Mutations in a nanobody against a virion structural protein

The target was a virion structural protein, or possibly one domain of it: MAGRFESQLRGFGITALDKVDKIRRASVLELFKLVIYASPVDTGRLRGNWQTTINSPATAQIERTDANGGLALAEAMANLGGLLDVVWFTNNLPYAERIEYDGWSRQAPEGMVRKHVAQWRRIVEAKARALGR

The starting nanobody (VHH), numbered sequentially along its chain, was: QVQLQESGGGLVQAGGSLRLSCAASGSTSSLFSMGWYRQAPGKEREQVAGIALDGRTSYADSVKGRFTISRDNDTVYLQMNSLKPEDTAVYYCAASLFFDDFSVGDMNYWGQGTQVTVSS

Co-folded model of the target and the binder:
């Protein structure tokens, strides 16, 4: 009796955690994709300096140019971690703050991050609805 | 919502080539995987090829070496070479909001399909 009930409960818990993780990964990745693609492009240095790390933020600039955003996005896809992890999305270029807050680029007059972070709940809810049908 | 529009199907002789295109429109920022699937009369729909946002590809064994999937933003292509009569089917474009699998059951959006007919 107890063994069968515990087996059914464990199965439900595993299924629920799998769904939460799917929604989490897809939602985080969509947010990062939007931020990367909103980032102004000249040489691709700004897009290339979006770094994704697990449990601690990146602290350095890197020598990556990434005009189409594909390398930064591939790194994000590889570093989404698990449910107990904190995923950091960091850009350490000095002028990234100026573009975000001071409108330095006409390509992103409202910034790159704040615009899309405001959509977070909508993104999560859409993924949840799609998974749950 | 996302809409998928296929093009490029048609009639071709065995040994010939066709290039299928699928353009996604609408809320495409949410899409991660896209692929091509086919269904011959009386058969179940099967994966032909898939491509993830990071460039990973997957192919059915029956088309490896002959078909090539590629992606340009939200448009996906299927180059089909050395076509055989058994490749005759309706070809469907599909896209997923999730990036873990290319199986038919994991696809969230489907196109209307385009007929490919290979005569011997």
């Amino acid at each position: 009796m107890a063994g069968r009930f515990e087996s059914q409960l464990r199965g439900f818990g595993i299924t629920a955690l799998d769904k939460v993780d799917k929604i989490r990964r897809a939602s985080v990745l969509e947010l990062f994709k939007l931020v990367i693609y909103a980032s102004p492009v000249d040489t691709g240095r700004l897009r290339g300096n979006w770094q994704t790390t697990i449990n601690s933020p990146a602290t350095a600039q890197i020598e990556r140019t990434d005009a189409n955003g594909g390398l930064a996005l591939a790194e994000a896809m590889a570093n989404l971690g698990g449910l107990l992890d904190v995923v950091w999305f960091t850009n350490n270029l000095p002028y990234a703050e100026r573009i975000e807050y001071d409108g330095w680029s006409r390509q992103a007059p409202e910034g790159m991050v704040r615009k899309h972070v405001a959509q977070w709940r909508r993104i999560v809810e859409a993924k949840a609805r799609a998974l749950g049908r | 919502q996302v809409q998928l529009q296929e093009s490029g199907g048609g009639l071709v002789q065995a040994g010939g080539s066709l290039r299928l295109s699928c353009a996604a429109s609408g809320s495409t920022s949410s899409l991660f995987s896209m692929g091509w699937y086919r269904q011959a009369p009386g058969k179940e729909r099967e994966q032909v090829a898939g491509i993830a946002l990071d460039g990973r590809t997957s192919y059915a064994d029956s088309v490896k070496g002959r078909f090539t999937i590629s992606r340009d933003n939200d448009t996906v292509y299927l180059q089909m070479n050395s076509l055989k009569p058994e490749d005759t089917a309706v070809y469907y474009c599909a896209a997923s909001l999730f990036f873990d699998d290319f199986s038919v059951g994991d696809m969230n959006y489907w196109g209307q399909g385009t007929q490919v007919t290979v005569s011997s």

Nothing was measured experimentally; all structures and effects on binding are computational predictions.

With the G105D mutation in CDR3, binding was expected to increase relative to the starting design. Neither Gly105 nor the aspartate that replaced it kept up any contact with the target, so the contacts did not explain the gain. An aspartate restricts a loop more than glycine does and adds negative charge, and either might have mattered indirectly. This variant became the reference.

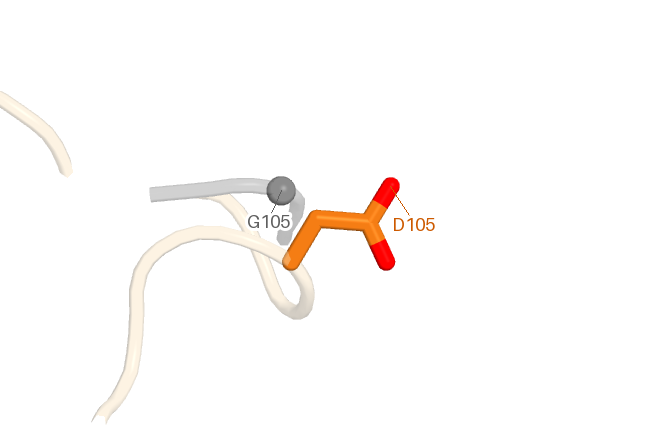
Close-up of G105D, with the old residue in gray and the new side chain in orange; target residues, blue in these close-ups, are too distant to be drawn here. Here and below, any dashes link polar atoms that lie close in one sampled model; the text follows the consensus of the predictions, so the two can differ.

Relative to the reference, L53D in CDR2 was predicted to make the nanobody a much poorer binder. Leu53 had rested against Leu73 and Met77, hydrophobic residues in a helical part of the target. With aspartate there, the nanobody could not be placed on the target with any confidence. A short, charged side chain would have to give up its water to sit on that surface, which probably accounted for the loss. Leu53 was kept.

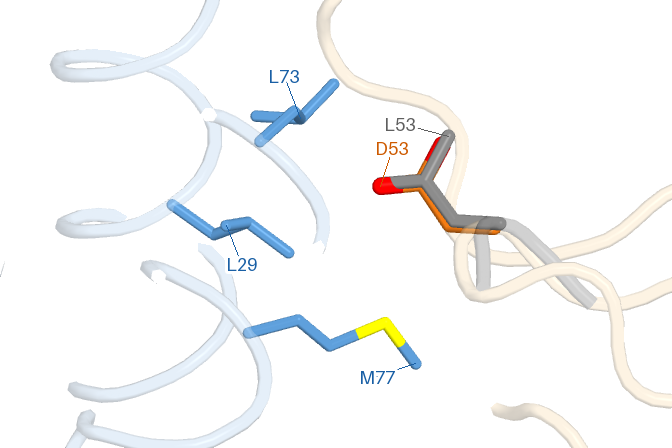
L53D, with the variant overlaid on the earlier design's pose, beside target Leu29, Leu73 and Met77.

The S29K mutation in CDR1 seemed, in the predictions, to hurt badly. The binder's Ser29 had formed a hydrogen bond with target Glu30 and lain against target Leu34, whereas the lysine variant gave no reliable binding pose. Lysine might in principle pair with a glutamate, but it is far longer than serine and would also bring a positive charge near target Lys33. Crowding or repulsion could have been responsible, and the mutation was dropped.

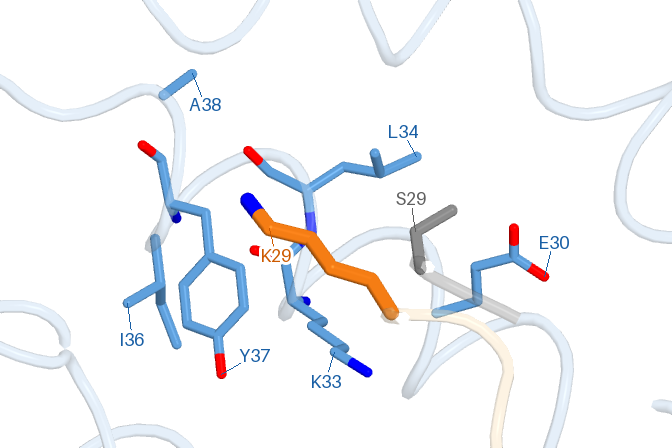
S29K, with the variant overlaid on the earlier design's pose, beside target Glu30, Lys33, Leu34, Ile36, Tyr37 and Ala38.

The next mutation was D54S in CDR2, and the computed outcome was a decline in binding. Asp54 had touched target Met77, and serine did the same, so the contacts offered no explanation. The aspartate may have contributed through its charge or by shaping the CDR2 turn. The reference kept Asp54.

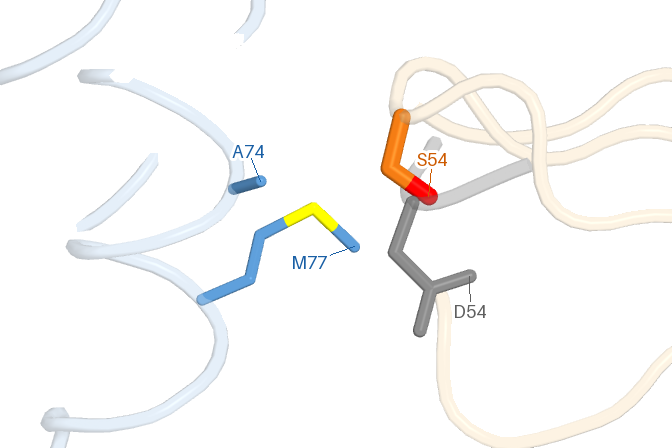
Close-up of D54S with target Ala74 and Met77.

Once L53I was introduced, the modelled interaction with the target strengthened. Isoleucine retained the leucine's contacts with target Leu73 and Met77 and also reached target Lys33, although the backbone hydrogen bond from the binder's Leu31 to Lys33 was lost. Isoleucine is about as hydrophobic as leucine but branches closer to the backbone, and that shape may have fitted better between the hydrophobic patch and the lysine's aliphatic stem. Together with the aspartate result, this suggested that position 53 needed a nonpolar side chain. The variant, carrying G105D and L53I, became the reference.

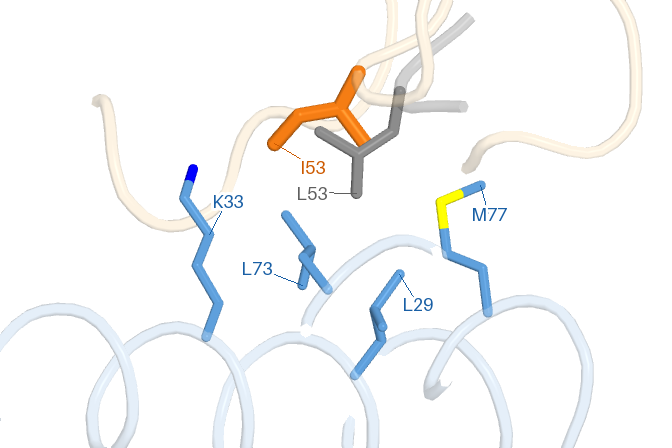
Close-up of L53I with target Leu29, Lys33, Leu73 and Met77.

With F99Y in CDR3, binding was expected to decrease relative to the reference. Phe99 had nestled among target Arg25, Leu29, Met77 and Leu80, while tyrosine held only Leu29 and Met77. In CDR1, Leu31 regained its backbone hydrogen bond to target Lys33, and Phe32 gained contact with Lys33 while losing target Ala26. The added hydroxyl probably suited this largely nonpolar site poorly and kept the ring from settling as fully. Phe99 stayed.

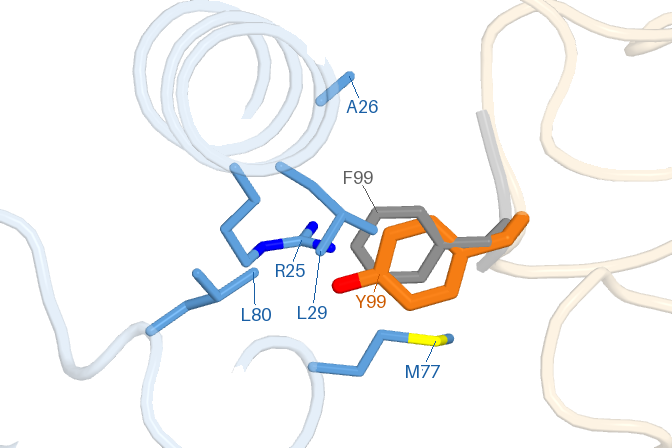
Close-up of F99Y with target Arg25, Ala26, Leu29, Met77 and Leu80.

Relative to the reference, the CDR3 pair L97I and N108V was predicted to give a poorer binder. Leu97 had lain against target Lys127 and Ala130 and made a backbone hydrogen bond to Lys127; isoleucine kept the packing but not the bond. Asn108 had hydrogen-bonded to the backbone of target Ala130, which a valine side chain cannot do, and Val108 only grazed Ala130 and Arg133. The binder's Ser30 and Phe98 also lost their hold on Lys127, and Phe32 traded target Ala26 for Lys33. A looser grip around Lys127 was a plausible cause, but it could not be assigned to either mutation alone. Neither was carried forward.

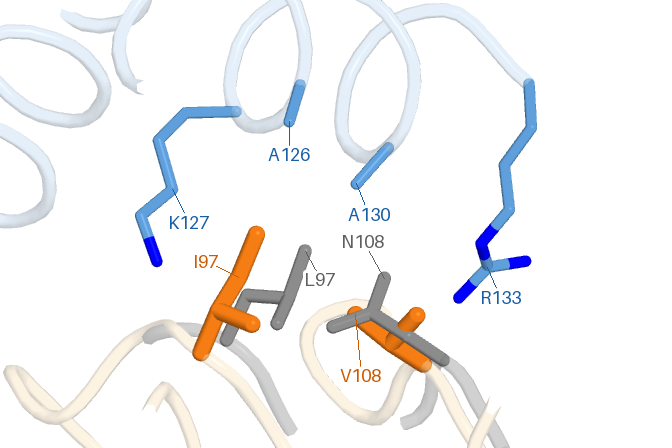
Close-up of L97I and N108V with target Ala126, Lys127, Ala130 and Arg133.

The D100Y mutation in CDR3 appeared to do substantial harm to predicted binding. Asp100 had formed a salt bridge with target Arg25 and touched target Lys22. Tyrosine lay against Arg25 but had no charge to pair with it, and the salt bridge between the binder's Asp106 and Lys22 disappeared as well. Phe32 lost target Ala26, while Leu31 recovered its backbone bond to target Lys33. Aromatic packing was apparently no substitute for charge pairing at this basic patch, and Asp100 was retained.

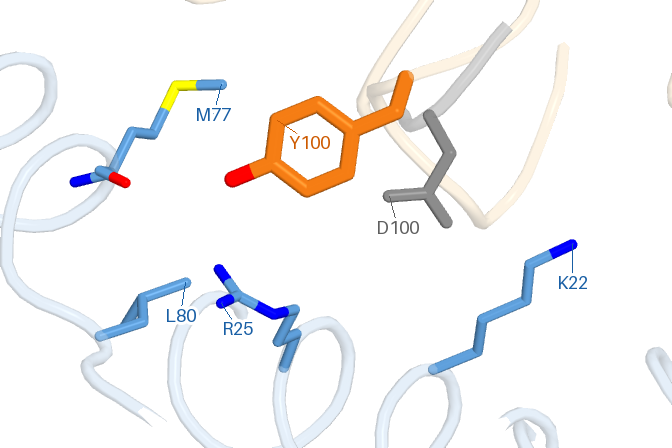
Close-up of D100Y with target Lys22, Arg25, Met77 and Leu80.

Next, S29N and D100N were made together, and the computed outcome was a steep decline. In the reference, the binder's Ser29 made a backbone hydrogen bond to target Lys33, and Asp100 engaged target Arg25 and Lys22. The double variant had no dependable pose, so no new contacts could be read from it. It enlarged a small CDR1 residue and removed a CDR3 charge at once, and this result alone could not separate the two effects. It was discarded.

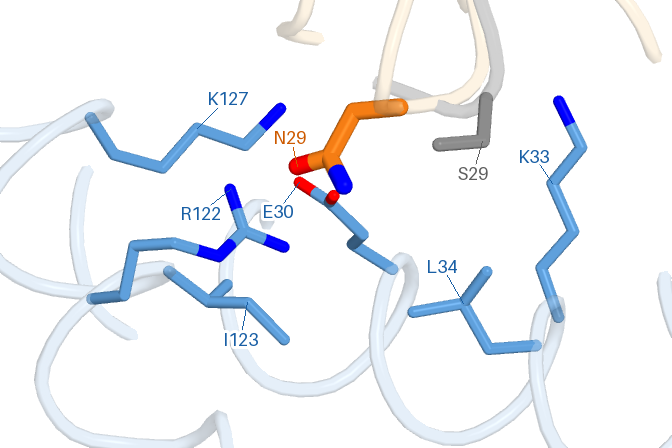
S29N, with the variant overlaid on the earlier design's pose, beside target Glu30, Lys33, Leu34, Arg122, Ile123 and Lys127.

When D100N was introduced by itself, the modelled interaction weakened sharply. Asparagine is almost the same size and shape as aspartate, yet it made no lasting contact with the target, losing both the Arg25 salt bridge and the contact with Lys22. The neighbouring Phe99 came away from target Arg25 and Leu80, and Ile53 from target Met77. This pointed to the negative charge as the important feature, perhaps also for seating Phe99. D100N was therefore enough to produce a large predicted loss, leaving the effect of S29N unknown. The reference was unchanged.

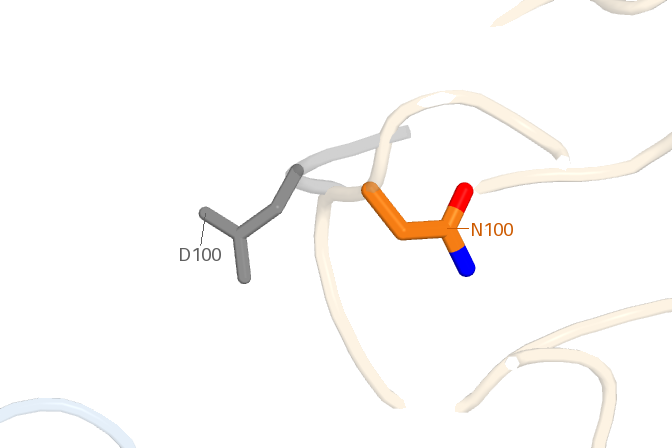
D100N, with the previous binder overlaid on the new pose and no target residue near enough to be drawn.

With S29I in CDR1 and N108G in CDR3 combined, binding was expected to fall far below that of the reference. The binder's Ser29 had made a backbone hydrogen bond to target Lys33, and Asn108 had bonded to the backbone of target Ala130. No trustworthy pose emerged for the variant. Isoleucine may have been too bulky at position 29, in keeping with the other enlargements there, while glycine removed the side chain that had reached Ala130. Either could have been responsible, and both mutations were dropped.

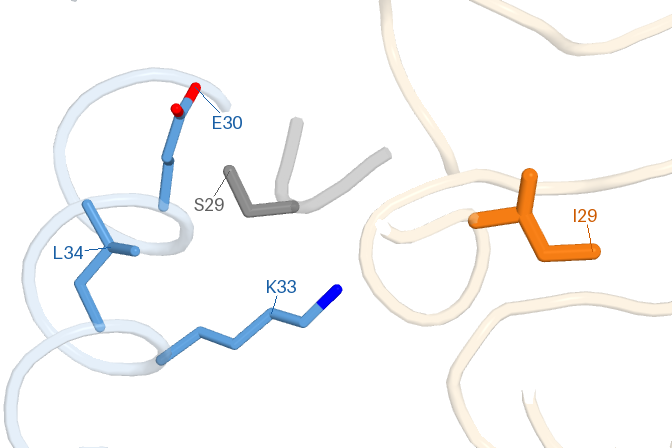
S29I, with the variant overlaid on the earlier design's pose, beside target Glu30, Lys33 and Leu34.

Relative to the reference, D100Q was predicted to make the nanobody a far poorer binder. In place of the aspartate's salt bridge to target Arg25 and its contact with Lys22, glutamine merely brushed Lys22. Asp106 again lost its salt bridge to Lys22, and Leu97 no longer leaned on target Lys127. The binder's Ser29 picked up a hydrogen bond to target Glu30 and contact with Leu34, but these did not compensate. A longer neutral amide thus fared as poorly as a short one, supporting a need for charge. Asp100 remained.

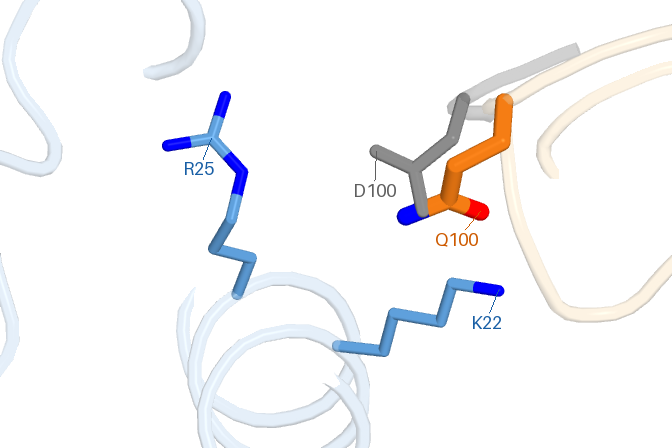
Close-up of D100Q with target Lys22 and Arg25.

The S58N mutation in CDR2 seemed to do essentially nothing to predicted binding. Neither serine nor asparagine made a persistent contact with the target, so little effect from this polar exchange was unsurprising. The reference kept Ser58.

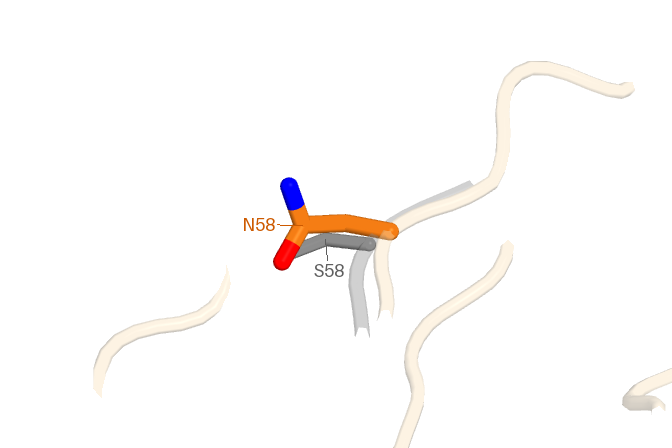
Close-up of S58N, with no target residue near enough to be drawn.

The following mutation was L97R in CDR3, and the computed outcome was a large decline. Where leucine had contacted target Lys127 and Ala130 and bonded to Lys127 through its backbone, arginine only skimmed Lys127, and the nanobody shifted on the target. The binder's Ser29 and Ser30 lost their backbone hydrogen bonds to target Lys33 and Lys127, respectively, and Phe32 exchanged target Ala26 for Met77. Asp54 now touched target Ala74, and Phe99 touched target Lys22. A long, positive side chain beside Lys127 probably disfavored the original arrangement, and the new contacts did not make up for it. The mutation was not kept.

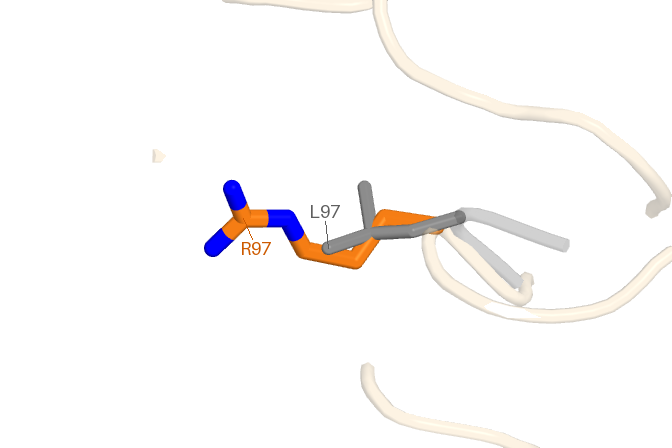
L97R, with the previous binder overlaid on the new pose and no target residue near enough to be drawn.

Once F32L in CDR1 and L97V in CDR3 were introduced together, the modelled interaction strengthened. Leu32 covered the same target residues as the phenylalanine had: Ala26, Leu29 and Glu30. Val97 gave up target Ala130 but kept both the packing and the backbone hydrogen bond at Lys127, a bond that the earlier isoleucine and arginine variants had lacked. Elsewhere, Leu31 regained its backbone bond to target Lys33 and Asp54 reached target Ala74, while Ile53 lost target Met77 and Asp100 lost target Lys22. Smaller hydrophobic side chains may have let the loops sit more comfortably, but neither mutation was tested alone, so the gain belonged to the pair. Both were carried into the new reference.

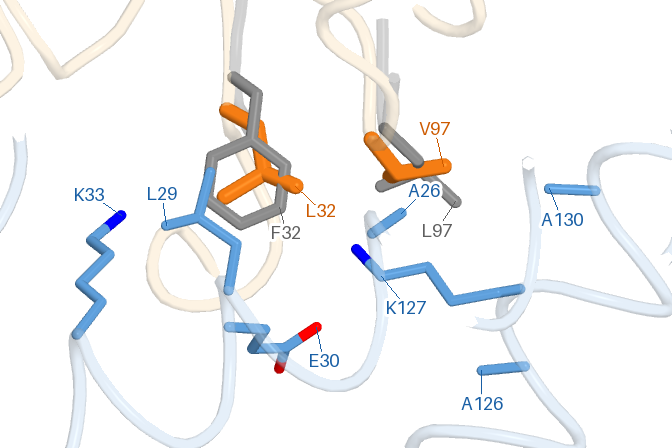
Close-up of F32L and L97V with target Ala26, Leu29, Glu30, Lys33, Ala126, Lys127 and Ala130.

With D100E, binding was expected to stay about level with the reference. Glutamate preserved the salt bridge to target Arg25 and also lay along that residue, and Phe99 gained contact with target Ala26. Set against the large predicted losses with tyrosine, asparagine and glutamine, this suggested that position 100 needed a carboxylate and could tolerate an extra methylene. With no clear gain, Asp100 was kept.

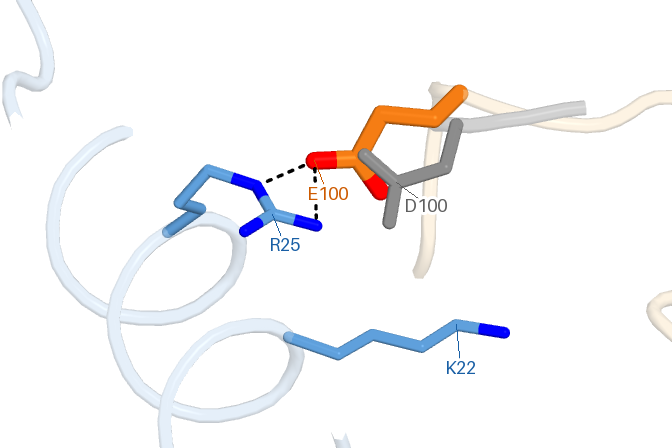
Close-up of D100E with target Lys22 and Arg25.

Relative to the reference, I53R was predicted to give a much poorer binder. Ile53 had rested against target Lys33 and Leu73. Arginine contacted Leu73 and Met77 but placed its positive charge close to that of Lys33. In CDR1, Ser30 and Leu31 lost their backbone hydrogen bonds to target Lys127 and Lys33, respectively, and Leu32 lost target Ala26, although Asn108 in CDR3 regained its bond to the backbone of target Ala130. Repulsion from Lys33 probably unsettled CDR1. Charges of both signs had now fared badly at position 53, and isoleucine stayed.

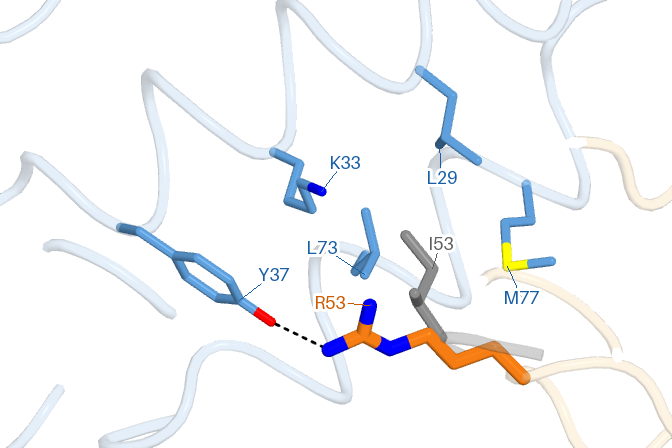
Close-up of I53R with target Leu29, Lys33, Tyr37, Leu73 and Met77.

The best design overall carried F32L, L53I, L97V and G105D. It was predicted to bind far better than the starting nanobody, with moderate confidence in the modelled interface. Its sequence was: QVQLQESGGGLVQAGGSLRLSCAASGSTSSLLSMGWYRQAPGKEREQVAGIAIDGRTSYADSVKGRFTISRDNDTVYLQMNSLKPEDTAVYYCAASVFFDDFSVDDMNYWGQGTQVTVSS

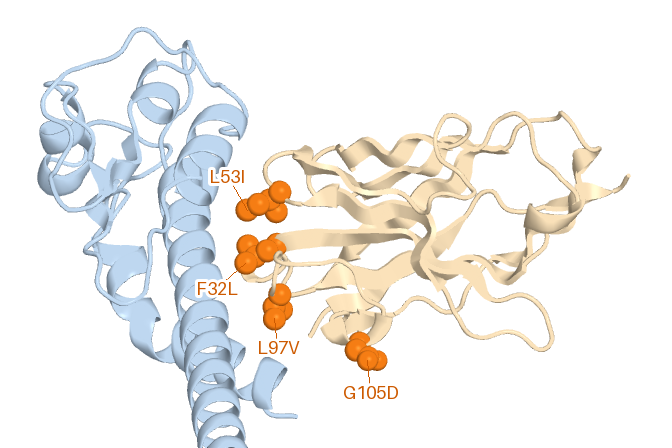
The whole final complex, with the target in pale blue, the binder in pale orange and the side chains that differ from the start as orange spheres.

Taken together, the predictions favored a binder that laid nonpolar side chains on this mostly helical surface and met its basic residues with acids or backbone hydrogen bonds. Phe99 covered target Arg25, Leu29, Met77 and Leu80 and was preferred to tyrosine. Phe98, which was never varied, spanned target Lys22, Ala26, Lys127, Ala130 and Leu131. Position 53 favored a hydrophobic residue beside target Lys33 and Leu73, with isoleucine ahead of leucine, and the smaller Leu32 and Val97 were favored as a pair. Position 100 called for aspartate or glutamate to pair with target Arg25, alongside the salt bridge from Asp106 to target Lys22. Backbone hydrogen bonds tied the binder's Ser29 and Leu31 to target Lys33, and its Ser30 and Val97 to target Lys127. Aspartate was also preferred at positions 54 and 105, for reasons the contacts did not reveal.

The predictions argued against a neutral residue at position 100, a charge of either sign at 53, and long positive side chains at 29 or 97, near the target's lysines. Keeping Ser29 and Asn108 looked the safer course, although apart from S29K their replacements were tested only in combination with other mutations.